Q: The target is acyloxyacyl hydrolase from Marinobacter, possibly a single domain of it.

Target sequence: MKTLLRTSRQGLLVIGLGLIGAGAASGETLSLSGSYLPSEVVGGRLSYRSNPLPVVLPVGLGTPTLFLEFSLNSWVEYGRDDEAVTSLAVSPVLQWPLFADHASLFLEAGIGLAMIDFVQIGGRDLSSHFQFEDRIGLSWAYSGNQKSSLNFNIFHYSNAGLKQPNQGLNLLVLGWSYRL

Starting binder sequence: MSLKEYIKNLLKKMKSVAKELRKENREEMKKNGATSETKAKDIYYTAMLDSIDFFLDFFDKLD

In silico complex, binder last:
């Protein structure tokens, strides 16, 4: 009985590691980022981005690649860390290469959905626990194998007027990414 | 073309696409009545247009 239970736990760990390994082999991306509103808000962001999604995009957008990104964020008012705001988000992200000859610099844009546990940060009232998570920015695959990237994004959180007030939160997000 | 001009042009294309999608969805709602799906699409496309306008304004102010 006890030996079987230990074997079953070890088997579950191996299966779990195998699933993580299979995900890494398919080239998903893990990112770690800092989030800043100068003098007001500082935070951290951990994100996981899917492999390219096989979807047909509307005509007129060119030929970007579509990803689905999941993220966990924590924000605090600068100089005060007694009340953190936690955000979970799922965001479609479009990525365009800027140079056809050298696909190492990309433009990114996305509009997704986020949930926050508190609606006030840095003197702003976001009012809603649901927010839209918008970004635009650049990604630079700087390593020779193009697995490591530096990212610079402007993020905009807003409830799009679904609830008042809608003061919004704008963050500079600087990150490092690794394609697994 | 500068990077700023490239981004603004792309944002304008995104705006045009989002406007068309919202118009088509609103025509569907008029024709066949609103559903949970068409209401959610209207909210999302409207939020998308708001976001695009925020970023267009941001880049206009970088001069």
């Amino acid at each position: 009985m006890k030996t079987l239970l230990r074997t079953s736990r070890q088997g579950l760990l191996v299966i779990g590691l195998g699933l993580i390994g299979a995900g890494a082999a398919s080239g998903e991306t893990l990112s770690l980022s800092g989030s800043y509103l100068p003098s007001e808000v500082v935070g951290g962001r951990l994100s996981y981005r899917s492999n390219p999604l096989p979807v047909v995009l509307p005509v007129g957008l060119g030929t970007p690649t579509l990803f689905l990104e999941f993220s966990l964020n924590s924000w605090v008012e600068y100089g005060r860390d007694d009340e953190a705001v936690t955000s979970l988000a799922v965001s479609p992200v479009l990525q365009w290469p800027l140079f056809a000859d050298h696909a190492s610099l990309f433009l990114e844009a996305g509009i997704g959905l986020a949930m926050i546990d508190f609606v006030q940060i840095g003197g702003r009232d976001l009012s809603s626990h649901f927010q839209f998570e918008d970004r635009i920015g650049l990604s630079w695959a700087y390593s020779g194998n193009q697995k490591s990237s530096l990212n610079f994004n402007i993020f905009h959180y807003s409830n799009a007027g679904l609830k008042q007030p809608n003061q919004g939160l704008n963050l500079l997000v600087l990150g490092w990414s690794y394609r697994l | 073309m500068s990077l700023k001009e490239y981004i603004k042009n792309l944002l304008k294309k995104m705006k045009s696409v989002a406007k068309e999608l919202r118009k088509e969805n609103r025509e569907e709602m008029k024709k066949n009545g609103a559903t949970s799906e068409t209401k959610a699409k209207d909210i999302y496309y409207t939020a998308m247009l708001d976001s695009i306008d925020f970023f267009l304004d941001f880049f206009d102010k970088l001069d």

Every structure and every effect on binding here is a computed prediction, not a measurement.

The first step puts lysine in place of the binder's Leu11, a first-helix residue resting against the target's Ile136. What consequence does this have for binding?

A: Predicted binding becomes much weaker, and the binder has no reliable placement. A charge is probably costly beside that nonpolar side chain. The starting design remains the parent sequence.

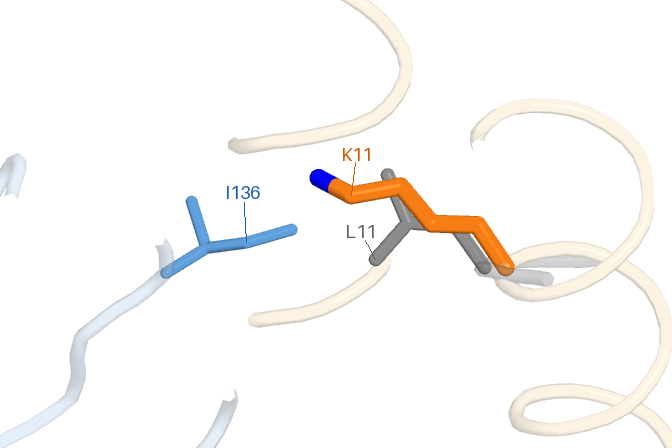
Lysine in place of Leu11 near the target's Ile136, with the old side chain gray, the new one orange and target residues blue. Dashes in these pictures mark polar contacts in a single prediction; a bond that most other predictions lack is treated as absent in the text.

Q: In the same helix, Ile7 contacts the target's Leu107. Does glutamate in its place tend to improve or spoil binding?

A: It tends to spoil predicted binding severely, leaving no dependable arrangement. Leucine offers nothing to compensate a carboxylate for losing water, which may be why.

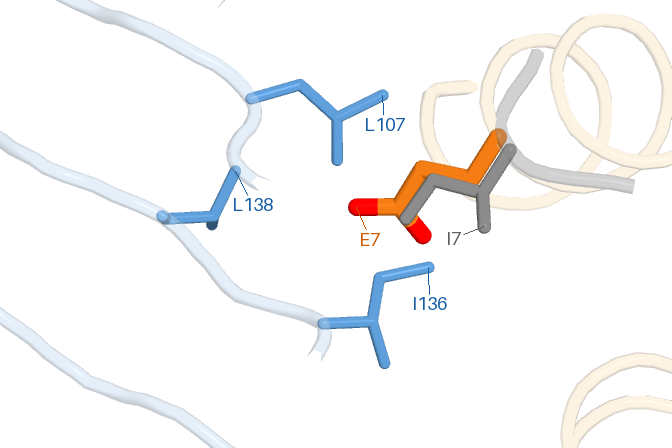
Glutamate in place of Ile7, with the target's Leu107, Ile136 and Leu138.

Q: The binder's Tyr6 lies against the target's Leu98 and Leu107. Is the variant with phenylalanine there predicted to be the better binder?

A: No, it is predicted to be worse. The ring still meets both leucines, so the contacts do not explain why removing the hydroxyl matters.

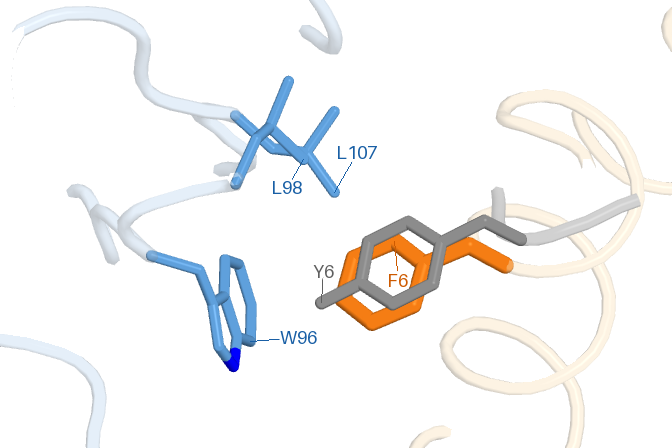
Phenylalanine in place of Tyr6, with the target's Trp96, Leu98 and Leu107.

Q: In the second helix, Asp50 only grazes the target's Ala160. Can a variant with leucine there out-bind the parent sequence?

A: No, it falls far short in the prediction, and its position is uncertain. So faint an original contact does not account for that.

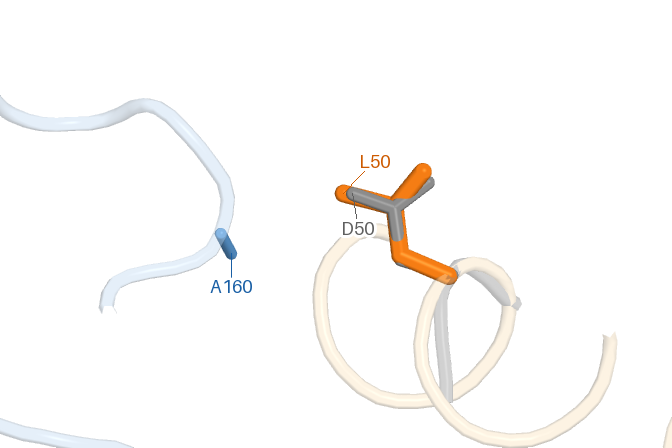
Leucine in place of Asp50, overlaid on the parent sequence's pose, with the target's Ala160.

Q: Near that helix's end, Phe59 leans on the target's Ile136. What does tryptophan in its place do to binding?

A: Binding is expected to become much weaker, with no trustworthy pose. The larger ring may not fit there.

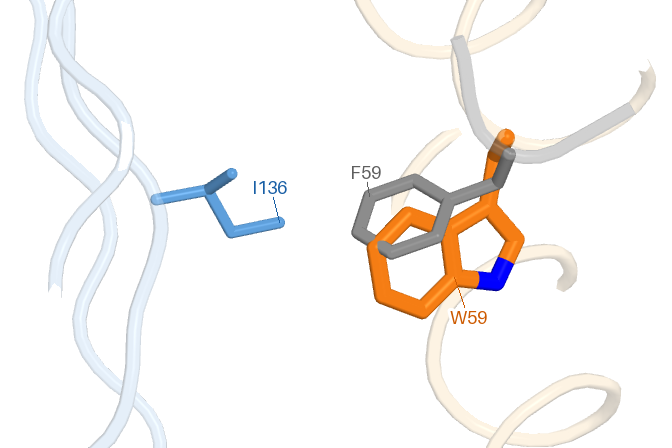
Tryptophan in place of Phe59, with the target's Ile136.

Q: Also in the second helix, Met48 contacts the target's Ile111. Does phenylalanine in its place help or hurt?

A: It hurts modelled binding. The contact with Ile111 survives, but a rigid ring may adapt to that surface less well than flexible methionine.

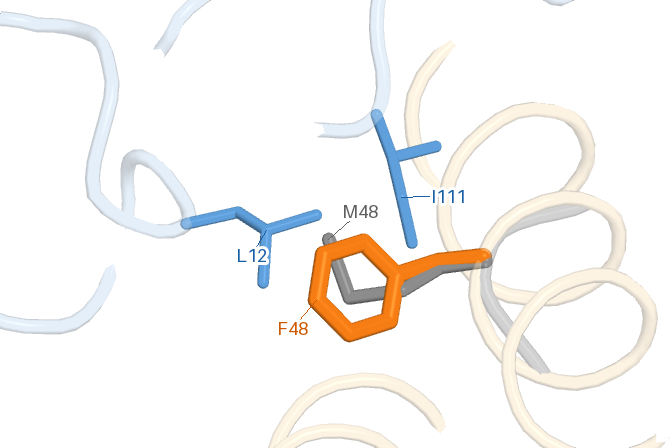
Phenylalanine in place of Met48, with the binders superimposed and the target's Leu12 and Ile111 drawn.

Q: The binder's Phe55 spans the target's Asp134, Arg135, Ile136 and Ile154. Is methionine there predicted to be better?

A: No, it is predicted to be far worse, and no convincing complex emerges. Nonpolar character alone seems insufficient here, though the cause is unclear.

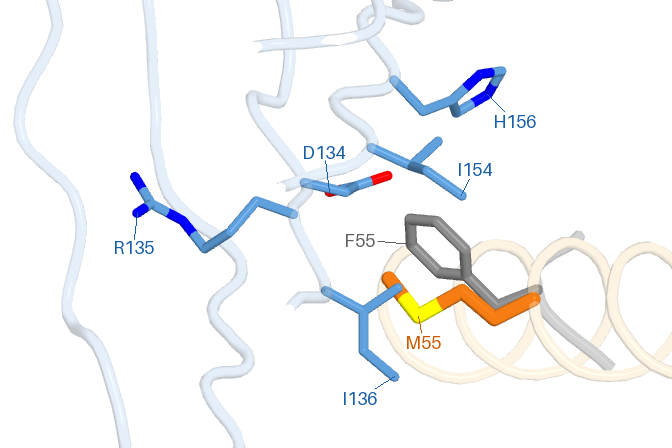
Methionine in place of Phe55, with the target's Asp134, Arg135, Ile136, Ile154 and His156.

Q: Its neighbor Phe54 sits against the target's His156 and Asn170. Can tryptophan in its place out-bind the parent sequence?

A: Yes, it is predicted to. Tryptophan keeps both partners, and its broader, somewhat more polar ring plausibly suits them better. This variant becomes the parent sequence.

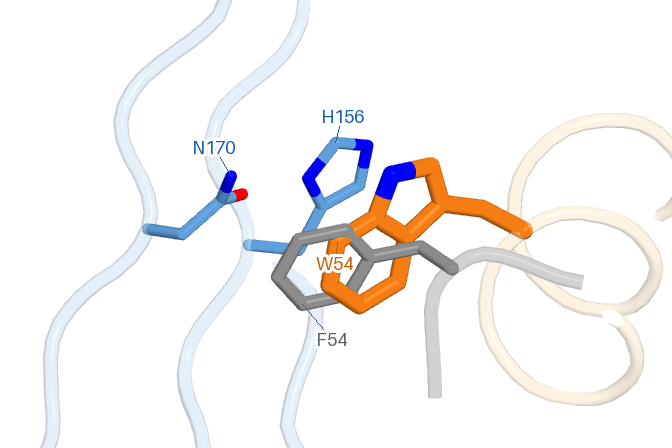
Tryptophan in place of Phe54, with the target's His156 and Asn170.

Q: The next step puts proline in place of Leu11, which contacts the target's Ile136. What is the consequence?

A: Computed binding becomes much weaker. Proline makes no lasting target contact and the binder shifts, its Ile7 leaving Leu107 while its Val17 reaches Gly60. Lost nonpolar contact is a likely cause, perhaps compounded by a distorted helix.

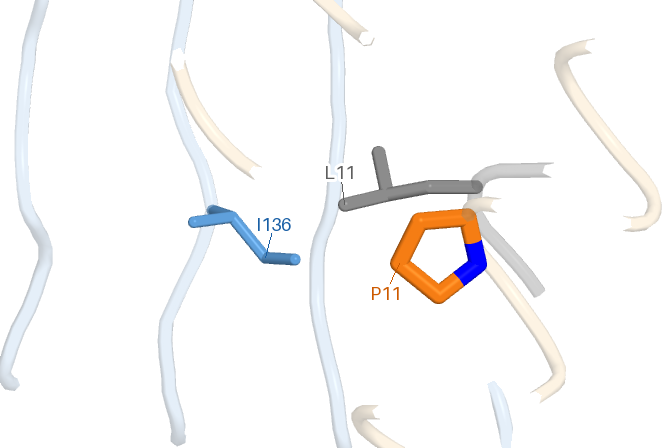
Proline in place of Leu11, with the target's Ile136.

Q: Farther along the first helix, Val17 touches the target's Pro58 and Leu61. Does glutamate there tend to improve or spoil binding?

A: It tends to spoil it badly in the prediction. The binder adopts a different pose, with glutamate lying against the target's His156 and hydrogen-bonding to it. That apparently cannot make up for abandoning the nonpolar patch.

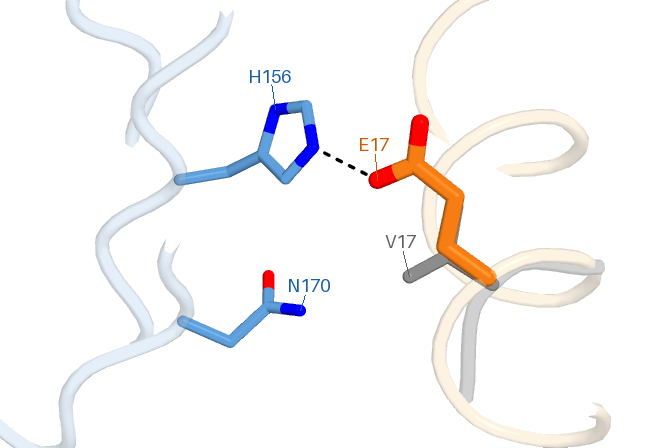
Glutamate in place of Val17, with the binders superimposed and the target's His156 and Asn170 drawn.

Q: Ser36, in the second helix, has no consistent target contact. Is aspartate in its place predicted to be better?

A: No, it is predicted to be comparable, probably because aspartate also stays clear of the target. The binder's Leu3 loses its contact with Leu98 at no evident cost. The substitution is not kept.

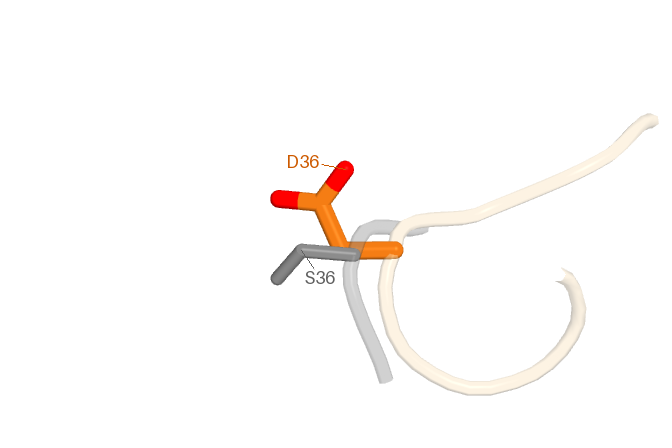
Aspartate in place of Ser36, with no target residue near enough to draw.

Q: Can alanine in place of Leu11, the binder residue against the target's Ile136, out-bind the parent sequence?

A: No, its predicted binding falls far short. Alanine makes no stable target contact. Since it is uncharged and favors helices, this result, alongside lysine and proline, suggests that leucine's nonpolar reach is what matters.

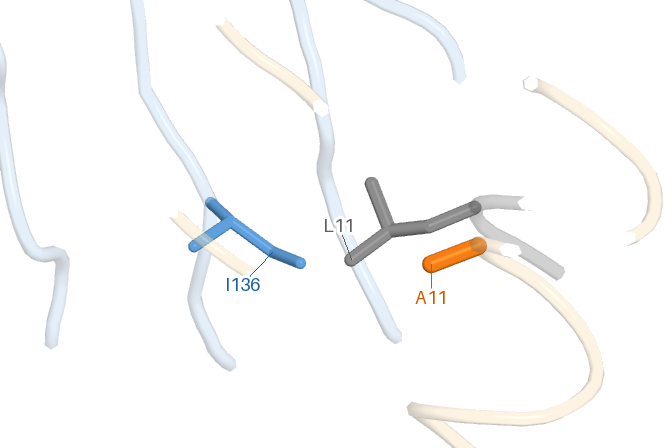
Alanine in place of Leu11, with the target's Ile136.

Q: Next door, Leu10 rests on the target's Trp96. What consequence does valine in its place have?

A: Predicted binding becomes stronger. Valine touches both Trp96 and Leu107, while the binder's Leu3 gains contact with Leu138, its Met14 with Trp96 and its Val17 with Gly60. The shorter side chain may let the whole helix settle closer. Val10 joins Trp54 in the parent sequence.

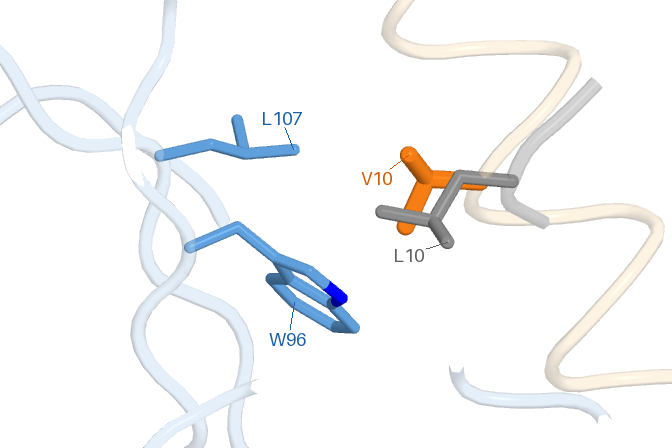
Valine in place of Leu10, with the target's Trp96 and Leu107.

Q: The binder's Phe55 now contacts the target's Asp134, Arg135, Ile136, Ile154 and His156. Does aspartate in its place improve or spoil binding?

A: It improves predicted binding, and the contacts do not readily explain why. Aspartate gives up the ring's packing and sits near the like-charged Asp134, which also loses its hydrogen bond from the binder's Ser51. Trp54 does gain contact with Ile154, perhaps using vacated room. Methionine was tested before Trp54 and Val10 were present, so the comparison is indirect. Asp55 is carried forward.

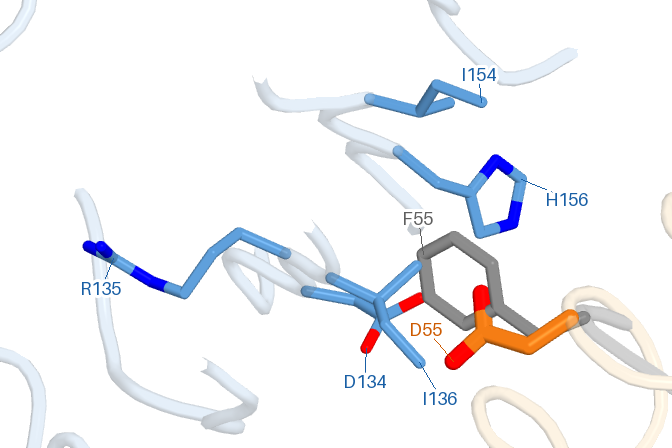
Aspartate in place of Phe55, with the target's Asp134, Arg135, Ile136, Ile154 and His156.

Q: Glu24, in the first helix, makes no regular contact with the target. Is aspartate there predicted to be better?

A: No, the two are predicted to be about equal. The charge is the same and the target remains out of reach, so presumably little changes. Glu24 stays.

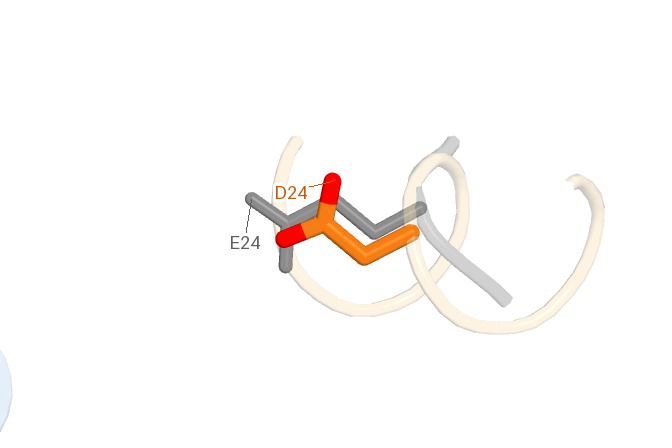
Aspartate in place of Glu24, with no target residue near enough to draw.

Q: The binder's Ile7 now meets the target's Leu107 and Ile136. Can glycine in its place out-bind the parent sequence?

A: No, it falls short in the prediction. Glycine just brushes Leu107 and loses Ile136. Like glutamate, it removes a nonpolar side chain that probably helps seat the helix.

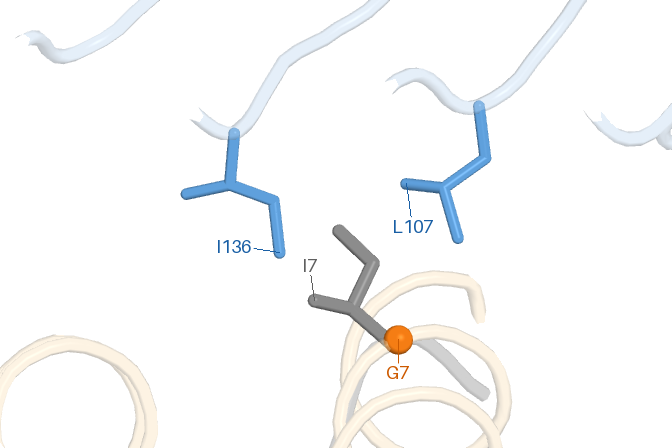
Glycine in place of Ile7, with the target's Leu107 and Ile136.

Q: In the same helix, Lys13 skims the target's Gly60 and Leu61. What does arginine in its place do to binding?

A: Essentially nothing, as modelled. Arginine keeps the positive charge and only a faint contact with Gly60, suggesting a peripheral position. Lys13 stays.

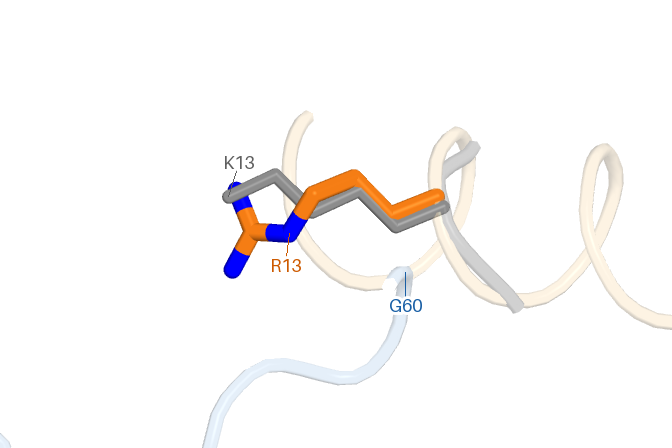
Arginine in place of Lys13, with the target's Gly60.

Q: In the second helix, Tyr44 lies against the target's Ile111 and Phe132 and hydrogen-bonds to the backbone of Ile111. Does leucine there tend to improve or spoil binding?

A: It tends to spoil predicted binding greatly. Leucine scarcely reaches Phe132, and both interactions with Ile111 disappear. The lost ring and the lost hydrogen bond may each contribute; this substitution cannot separate them.

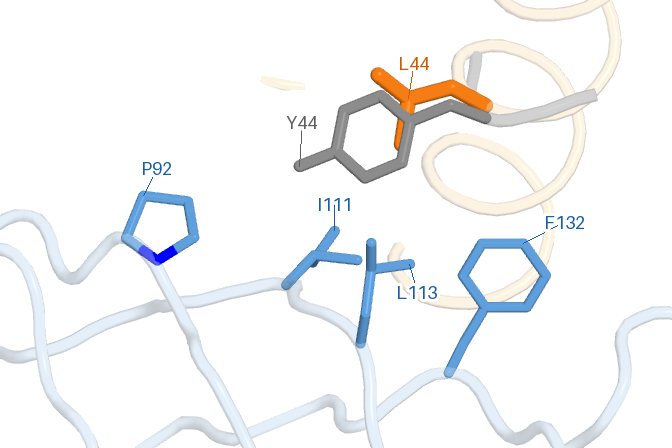
Leucine in place of Tyr44, with the target's Pro92, Ile111, Leu113 and Phe132.

Q: Which design is best overall?

A: The one with valine in place of Leu10, tryptophan in place of Phe54 and aspartate in place of Phe55. It is predicted to bind far better than the starting design, with a confidently modelled interface.

Final binder sequence: MSLKEYIKNVLKKMKSVAKELRKENREEMKKNGATSETKAKDIYYTAMLDSIDWDLDFFDKLD

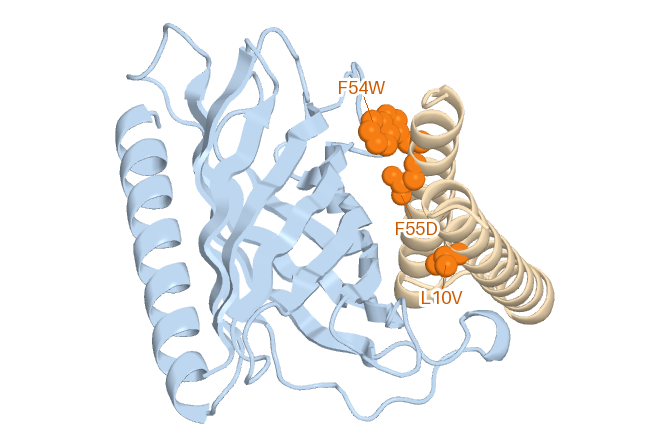
The whole final complex, with the target pale blue, the binder pale orange and side chains that differ from the start as orange spheres.

Q: What does this target want from a binder?

A: The predictions favor two helices laying mostly nonpolar side chains across the target's strands and nearby loops. On the first helix, they favor Ile7 and Leu11 reaching the target's Leu107 and Ile136, tyrosine at position 6 by Leu98, compact valine at 10 by Trp96, and nonpolar Val17 by Pro58 and Leu61.

On the second, they favor Tyr44 with its ring and its hydrogen bond to the target's Ile111, flexible Met48 beside it, broad Trp54 over Ile154, His156 and Asn170, and Phe59 against Ile136. Aspartate is preferred at 50 and, in the later design, at 55, both for unclear reasons. Positions 13, 24 and 36 tolerate the modest substitutions tried.

The predictions argue against charges at binder positions 7, 11 and 17, trimming side chains at 7, 11 and 44, proline at 11, and bulkier rings at 48 and 59. Nor do they reward nonpolar character everywhere: leucine at 50 and methionine at 55 both sharply weaken predicted binding.